Student: The target is an AraC family transcriptional regulator from Clostridia: MKNQKHTVRKVIDYIEEHLEEELNLEQIAEHAGYSRFHLNRIFMDETGGTIHKYVQERRLTMAAEKLVDTDMDITQIAYDVGYQSQQAFSLAFKQVYLCPPGAYRKRGIYQPAKKRIQMHQASCFTVYGVCDRMGGIAA

The starting antibody Fv, with heavy (HC) and light (LC) chains each numbered sequentially, is: VH: QVQLVQSGAEVKKPGSSVKVSCKASGYIFTDYVMSWVRQAPGQGLEWIGGIDPENGKTNYNAKFQGRVTITVDKSTTTAYMELSSLRSEDTAVYFCARHPPLGPPNAMDVWGQGTTVTVSS VL: DIQMTQSPSSLSASVGDRVTITCKASQSIYLVLAWYQQKPGKAPKFLIYAASKLQSGVPDRFSGSGSGTDFTLTISSLQPEDFATYFCQQGWLYPLTFGQGTKLEIK

Co-folded model of the target and the binder:
């Protein structure tokens, strides 16, 4: 149980550090020291979603921010967030944001589709006050 | 068992302020934007504004800009909406509603029960 | 601001009827449209997002369609619990705006 939370935190940290690079489940599993199947199960148990979906949604969220905050070419944004073509990027973007990337840019309002998952370190003692590793919790 | 529970009904005089609370439970509070929507008697729905609890960023309907303040307390997973300089036309039911963290922005999947605010002399 | 116009404003129907409610946006909102059901004294209940995708737990007699400016909510076989007011809502631009509502009443 606590070993699973620690593993998921390391996986999330690794994913977040490599979102703009080529990143696949095999690389993530090798970094974590687990099989793809076992790691995906642990990640689902702790987060409620698959690693693949987390990576995809995080990348699309980064792309949305770049669309609003920069003048970068949409093609360059697609490659920077790990897509193999603008066409693949645009399709995935439409599925999540429900509009083409160009329309999203013209809208000029950024909203994240998926935020970084925060995992708390088990060794933090609450008796000494609020720990920075305790994120916002509903319930 | 995602739940938004709002504070009780308020009766206010014109010119005063009201602060409505919305206690969230059953989900990660900082993953969802919280919006406030009101409904005057026999009328439709009107968006007041919203807040991202992670960073405190707010967006307000210009109609209310300058009179409304939306805040959060992460430690209690509670959102607040304060409306000042109340007028009789501010009499309404005020709802909090959260936005899903995935998919299209600005759809509201869970609503509070509503808080009736009555502004009368 | 994006105006959302619903038709009809009110509608009388019988249990078992097929009902269609339309929603028109004053400019393209692509697919960024939601539908809500509201009963008297209650908060709105989320039905449909992304113009056509049903929220978990919503009966499949409800369906949504459309894109751009023209959207439709359909109830294929009306049930007694479906008599309520229905709202569309655009999420494309701030301020978020709702249609004026369609009151669905029992005949």
């Amino acid at each position: 149980m606590k070993n699973q939370k620690h593993t998921v935190r390391k996986v999330i940290d690794y994913i977040e550090e490599h979102l703009e690079e080529e990143l696949n489940l095999e690389q993530i599993a090798e970094h974590a020291g687990y099989s793809r199947f076992h790691l995906n199960r642990i990640f689902m148990d702790e987060t409620g979603g698959t690693i693949h979906k987390y990576v995809q949604e995080r990348r699309l969220t980064m792309a949305a921010e770049k669309l609003v905050d920069t003048d970068m070419d949409i093609t360059q944004i697609a490659y920077d967030v790990g897509y193999q073509s603008q066409q693949a990027f645009s399709l995935a973007f439409k599925q999540v944001y429900l509009c083409p990337p160009g329309a999203y840019r013209k809208r000029g309002i950024y909203q994240p589709a998926k935020k970084r998952i925060q995992m708390h370190q088990a060794s933090c003692f609450t008796v000494y006050g609020v720990c920075d590793r305790m994120g916002g919790i509903a319930a | 068992q995602v739940q938004l529970v709002q504070s009780g009904a308020e009766v206010k005089k014109p010119g005063s302020s009201v602060k409505v609370s919305c206690k969230a439970s059953g989900y990660i509070f900082t993953d969802y934007v919280m919006s406030w929507v009101r409904q005057a008697p026999g009328q439709g729905l009107e968006w007041i504004g919203g807040i991202d609890p992670e960073n405190g960023k707010t967006n307000y309907n210009a109609k209310f800009q300058g009179r409304v303040t939306i805040t959060v307390d992460k430690s209690t997973t509670t959102a607040y909406m304060e409306l000042s300089s109340l007028r009789s036309e501010d009499t309404a039911v005020y709802f909090c509603a959260r936005h899903p963290p995935l998919g299209p922005p600005n759809a509201m999947d869970v609503w509070g029960q509503g808080t009736t605010v009555t502004v009368s002399s | 601001d994006i105006q959302m116009t619903q038709s009809p404003s009110s509608l009388s129907a019988s249990v078992g009827d097929r009902v269609t409610i339309t929603c028109k946006a004053s400019q393209s909102i692509y697919l960024v449209l939601a539908w809500y059901q509201q009963k008297p004294g209650k908060a709105p209940k989320f039905l449909i997002y992304a113009a056509s995708k049903l929220q978990s737990g919503v009966p499949d007699r409800f369906s949504g369609s459309g894109s751009g400016t023209d959207f439709t909510l359909t109830i294929s076989s009306l049930q007694p619990e479906d008599f309520a007011t229905y709202f569309c809502q655009q999420g494309w631009l701030y301020p978020l705006t709702f249609g004026q509502g369609t009151k669905l009443e029992i005949k």

All structures and outcomes here are computed predictions, not measurements.

Does LC p.Trp92Gln gain or lose affinity?

Tutor: Neither; predicted affinity is conserved. In CDR-L3, tryptophan lies against target Cys99, Ala103 and Arg107, and its backbone hydrogen-bonds to Arg107. Glutamine keeps only Cys99, but the pose shifts and new contacts, including HC Asn59 with target Ile109, may compensate. The starting design remains the parent.

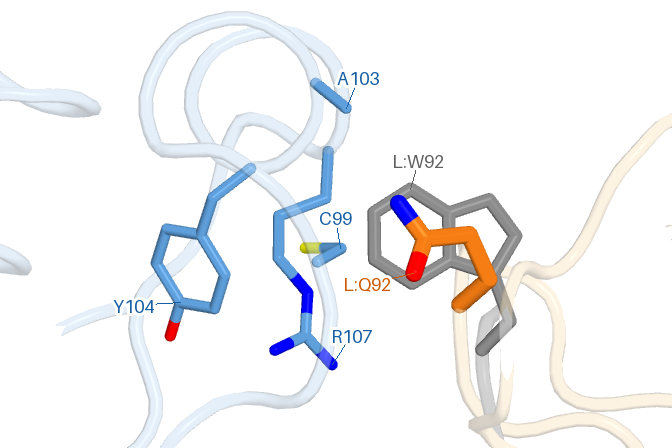
LC p.Trp92Gln, old side chain gray and new orange, with target Cys99, Ala103, Tyr104 and Arg107 in blue. Only one of the repeated predictions is pictured each time, with dashes for its possible hydrogen bonds; only those that persist from model to model count as bonds in the text.

Student: Is LC p.Tyr30Trp an improvement or a regression?

Tutor: Neither; it is modelled on par, so the parent stays. Either ring at this CDR-L1 position covers target Cys99, Pro100 and Ala103.

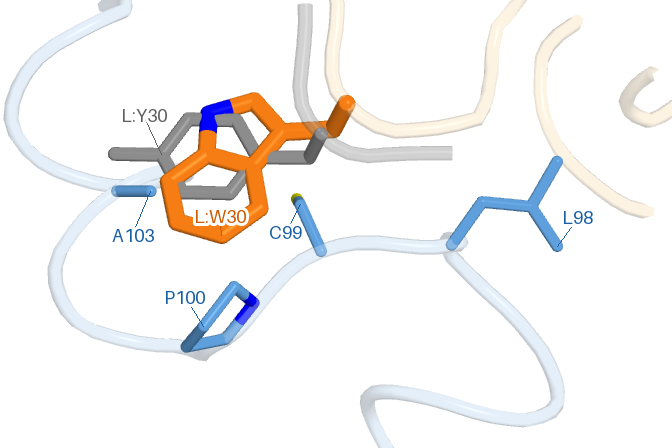
LC p.Tyr30Trp with target Leu98, Cys99, Pro100 and Ala103.

Student: Would the LC p.Ala50Arg mutant lose its grip?

Tutor: Yes, its predicted grip loosens sharply. The CDR-L2 alanine sits against target Leu98, while the mutant cannot be placed reliably. A long, charged side chain probably fits poorly beside that leucine. Alanine stays.

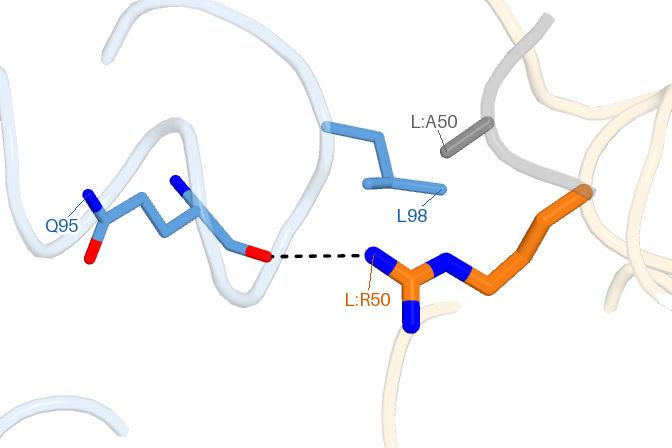
LC p.Ala50Arg with target Gln95 and Leu98.

Student: Is HC p.Glu54Asp + LC p.Ile29Val + LC p.Val32Leu likely to strengthen binding?

Tutor: Yes, that is the prediction, and this becomes the parent. In CDR-L1, Val32 only grazes target Tyr97 and Leu98, whereas the longer leucine settles against Leu98. In CDR-H2, the shorter Asp54 trades a salt bridge with target Lys115 for faint contact. LC position 29 makes no lasting contact either way. Better hydrophobic packing is a plausible cause, but no edit is isolated.

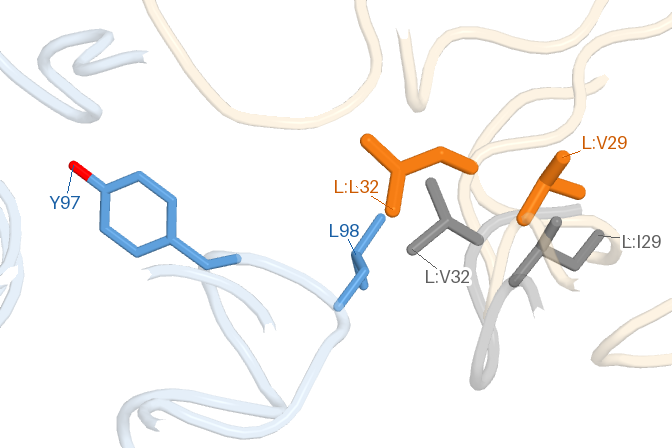
LC p.Val32Leu + LC p.Ile29Val with target Tyr97 and Leu98.

Student: What does HC p.Leu102Tyr + LC p.Tyr30Asn + LC p.Leu32Val mean for binding?

Tutor: Decline, predicted to be steep, so the parent stands. In the parent, HC Leu102 in CDR-H3 brushes target Ala113 and Lys114, LC Tyr30 covers target Cys99, Pro100 and Ala103, and LC Leu32 meets target Leu98. The mutant has no trustworthy pose. Shrinking both LC residues may strip packing from that patch, though the added HC bulk could also matter.

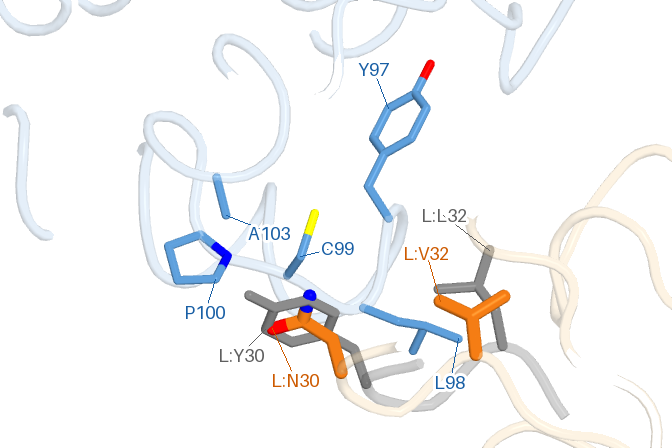
LC p.Tyr30Asn + LC p.Leu32Val with target Tyr97 through Pro100 and Ala103.

Student: Does HC p.Asp31Gly + HC p.Met34Ile + HC p.Pro105Ser gain or lose affinity?

Tutor: It gains predicted affinity and becomes the parent. CDR-H1 positions 31 and 34 have no stable target contact before or after, and Ser105 in CDR-H3 adds just a light touch on target Leu98. Elsewhere, HC Tyr27 and Phe29 gain backbone-to-backbone hydrogen bonds with target Ala139 and Ile137, respectively, and HC framework Thr77 meets Ala139. The edits may together help CDR-H1 align with the target's C-terminal tail.

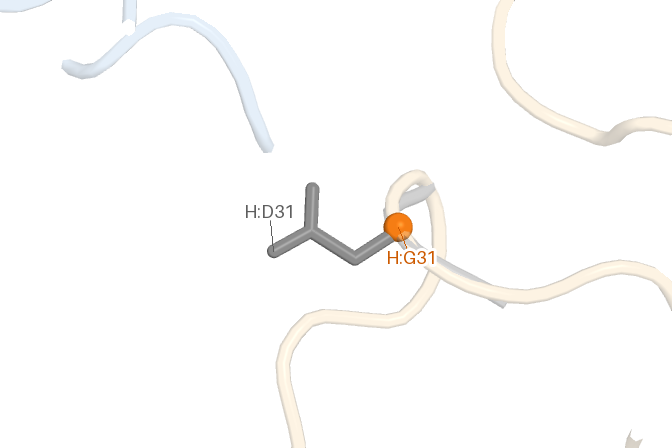
HC p.Asp31Gly, with the old binder laid onto the new pose and no target residue close enough to draw.

Student: Is HC p.Pro53Ser an improvement or a regression?

Tutor: Neither; computed binding matches the parent, which stays. This CDR-H2 position makes no persistent target contact as proline or serine.

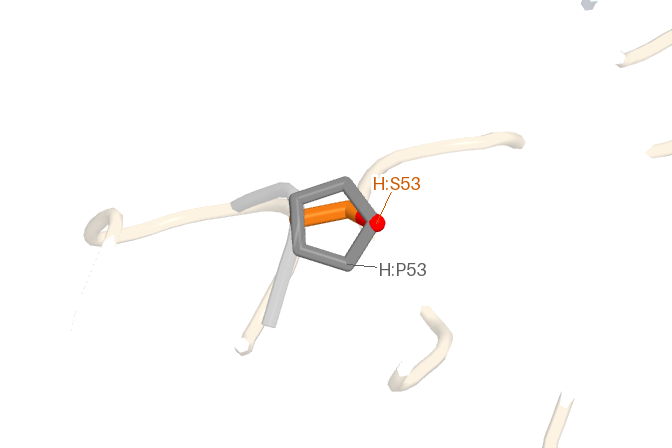
HC p.Pro53Ser, with no target residue close enough to draw.

Student: Would HC p.Tyr27Leu + HC p.Ile28Leu + LC p.Leu31Ile loosen the grip?

Tutor: Yes, it is expected to loosen, and the edits are dropped. HC position 27 loses its backbone bond to target Ala139, and position 28 its packing against target Gly136 and Ala138. HC Gly26 and Phe29 also lose their backbone bonds to the tail. LC Ile31 still meets target Leu98, but without leucine's backbone bond. Side-chain shape seemingly matters for backbone pairing, though the edits' shares are unknown.

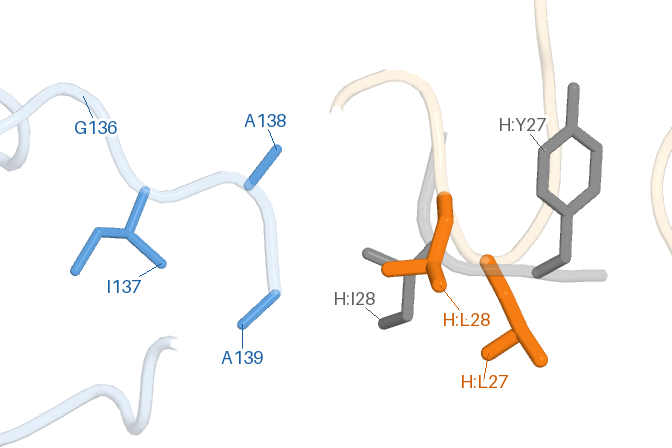
HC p.Ile28Leu + HC p.Tyr27Leu with target Gly136 through Ala139.

Student: Is HC p.Ile28Thr + HC p.Gly31Asp + HC p.Asp52Asn likely to strengthen binding?

Tutor: No, it is predicted to weaken it, so the parent holds. The more polar HC Thr28 loses the packing against target Gly136 and Ala138, neutral Asn52 in CDR-H2 loses the salt bridge to target Lys115, and HC position 31 still has no steady partner. The pose shifts and CDR-H1's backbone pairing with the tail disappears. Any of these losses could contribute.

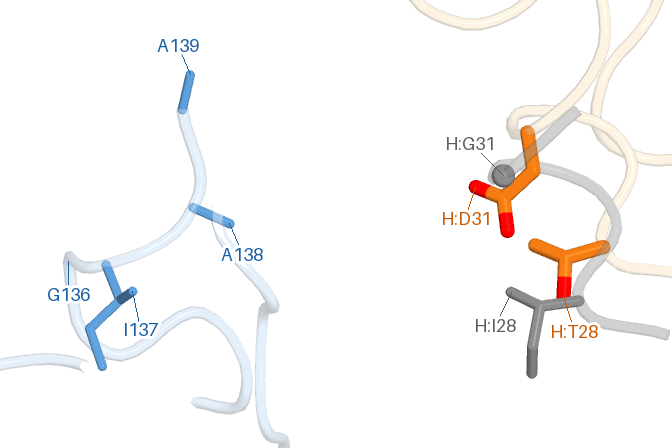
HC p.Ile28Thr + HC p.Gly31Asp with target Gly136 through Ala139.

Student: What is the consequence of HC p.Gly103Pro?

Tutor: Improvement, as modelled, making this the parent. The CDR-H3 glycine skims target Val96 and Ala113, while proline rests against target Leu98. HC Leu102 gains packing with target Ala113, and HC Pro104 exchanges target Gln111 for Val96, though LC Leu93 eases off target Arg107. Proline probably both adds nonpolar surface and stiffens the loop in a useful shape.

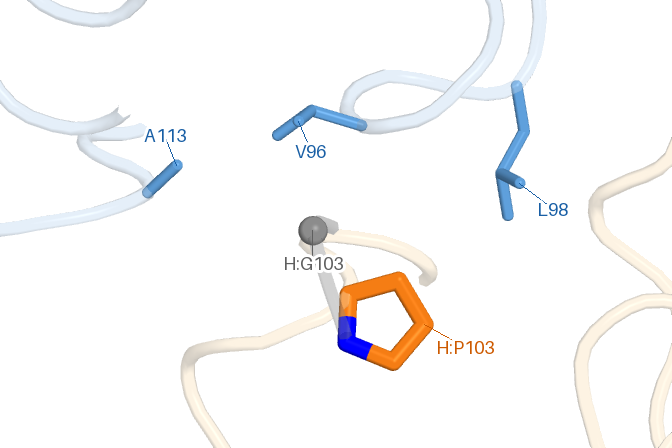
HC p.Gly103Pro with target Val96, Leu98 and Ala113.

Student: On this parent, does LC p.Tyr30Trp gain or lose affinity?

Tutor: Neither; computed affinity is conserved, and tyrosine stays. Both rings again cover target Cys99, Pro100 and Ala103, so extra aromatic area seems to add nothing. HC Ile28 loses contact with target Ala138 at no evident cost.

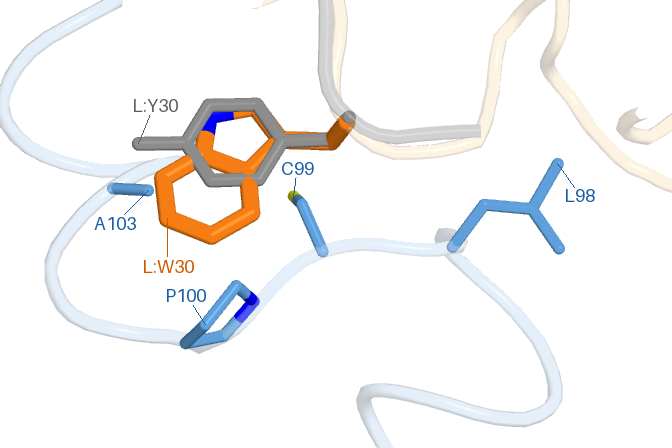
LC p.Tyr30Trp beside target Leu98, Cys99, Pro100 and Ala103.

Student: Is LC p.Tyr94Phe an improvement or a regression?

Tutor: Neither; it is predicted to perform on par, leaving the parent unchanged. The CDR-L3 ring still leans on target Ile109. Removing its hydroxyl costs a hydrogen bond to target Gln111, which appears dispensable.

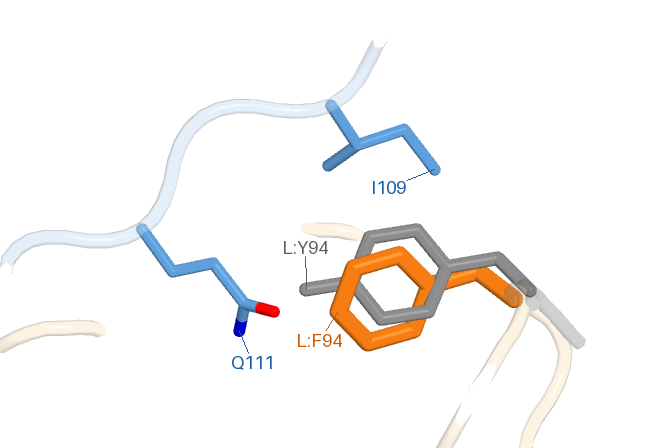
LC p.Tyr94Phe with target Ile109 and Gln111.

Student: Would the HC p.Pro104Gln mutant lose its grip?

Tutor: Yes, its modelled grip loosens greatly, so proline stays. This CDR-H3 proline nestles against target Val96, Tyr97 and Ala113, whereas glutamine finds no stable contact. A flexible, polar side chain probably suits neither this hydrophobic patch nor the loop's shape.

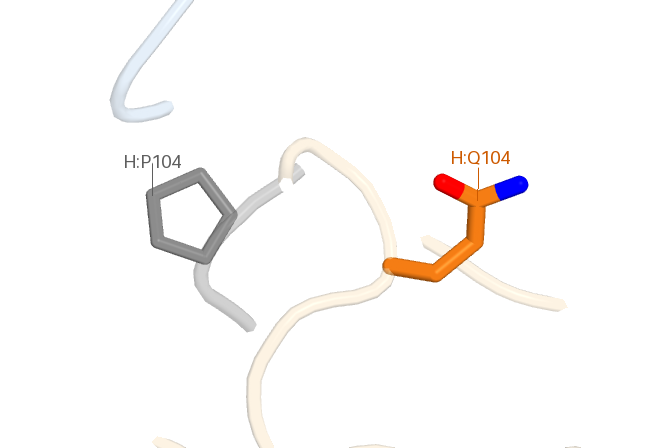
HC p.Pro104Gln, with the old binder laid onto the new pose and no target residue close enough to draw.

Student: Is HC p.Pro101His + LC p.Leu31Thr + LC p.Leu93Ile likely to strengthen binding?

Tutor: No, weaker binding is predicted, and the parent is kept. HC Pro101 in CDR-H3 grazes target Pro112 and Ala113, while histidine hydrogen-bonds to the Pro112 backbone and presses against target Lys115. Both edited LC positions remain marginal contacts, but LC Ala50 comes off target Leu98. With gains as well as losses, the contacts do not clearly explain the result.

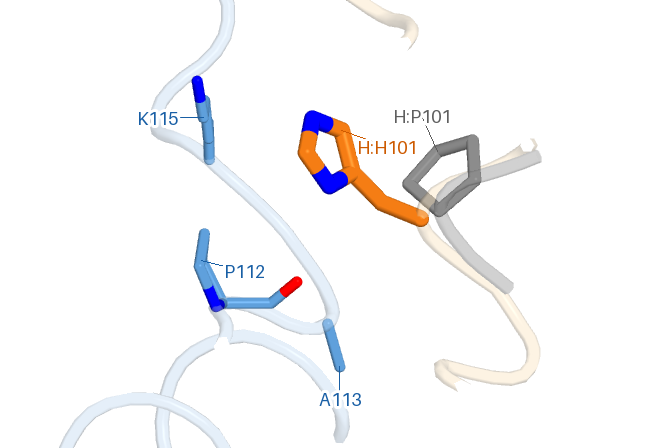
HC p.Pro101His with target Pro112, Ala113 and Lys115.

Student: What does LC p.Trp92Asp mean for binding?

Tutor: Decline, and a large one by prediction, so tryptophan stays. Aspartate keeps the backbone bond to target Arg107 but loses the packing against Cys99, Ala103 and Arg107. HC Thr30 also releases target Ile137, and LC Tyr94 loses its bond to target Gln111. Since glutamine is tolerated here in the starting design, the trouble may be aspartate's charge or shorter reach beside a nonpolar surface, although the parents differ.

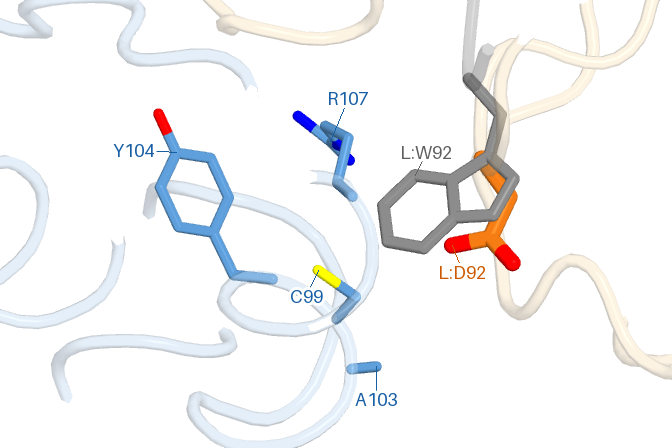
LC p.Trp92Asp with target Cys99, Ala103, Tyr104 and Arg107.

Student: Which design is best overall?

Tutor: The one carrying HC p.Asp31Gly + p.Met34Ile + p.Glu54Asp + p.Gly103Pro + p.Pro105Ser and LC p.Ile29Val + p.Val32Leu. It is predicted to bind far better than the start, with a confidently modelled interface: VH: QVQLVQSGAEVKKPGSSVKVSCKASGYIFTGYVISWVRQAPGQGLEWIGGIDPDNGKTNYNAKFQGRVTITVDKSTTTAYMELSSLRSEDTAVYFCARHPPLPPSNAMDVWGQGTTVTVSS VL: DIQMTQSPSSLSASVGDRVTITCKASQSVYLLLAWYQQKPGKAPKFLIYAASKLQSGVPDRFSGSGSGTDFTLTISSLQPEDFATYFCQQGWLYPLTFGQGTKLEIK

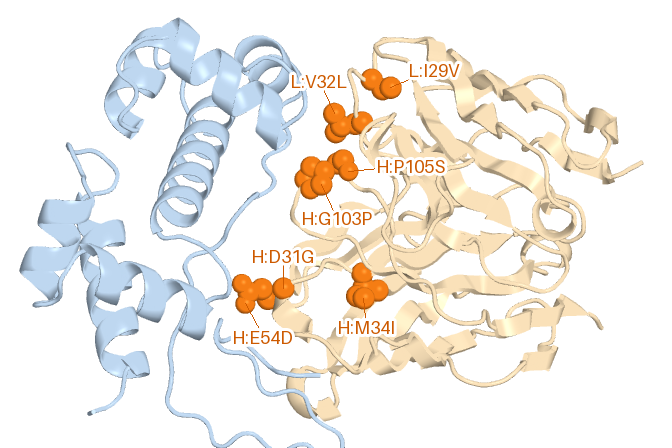
The final complex, target pale blue and binder pale orange, with side chains that differ from the start as orange spheres.

Student: What does this target want from a binder?

Tutor: The predictions favor nonpolar cover for target Val96 through Pro100 and Ala103: prolines at HC 103 and 104, leucine at LC 32, a small residue at LC 50, and aromatic rings at LC 30 and 92, though glutamine may serve at 92. A ring at LC 94 meets target Ile109, with or without its hydroxyl.

They also favor CDR-H1 backbone pairing with target Ile137 and Ala139, with HC Tyr27 and Ile28 retained, and acidic residues at HC 52 and 54, both salt-bridged to target Lys115 in the final model.

They argue most clearly against arginine at LC 50, aspartate at LC 92 and glutamine at HC 104, each a charged or polar replacement for a hydrophobic contact.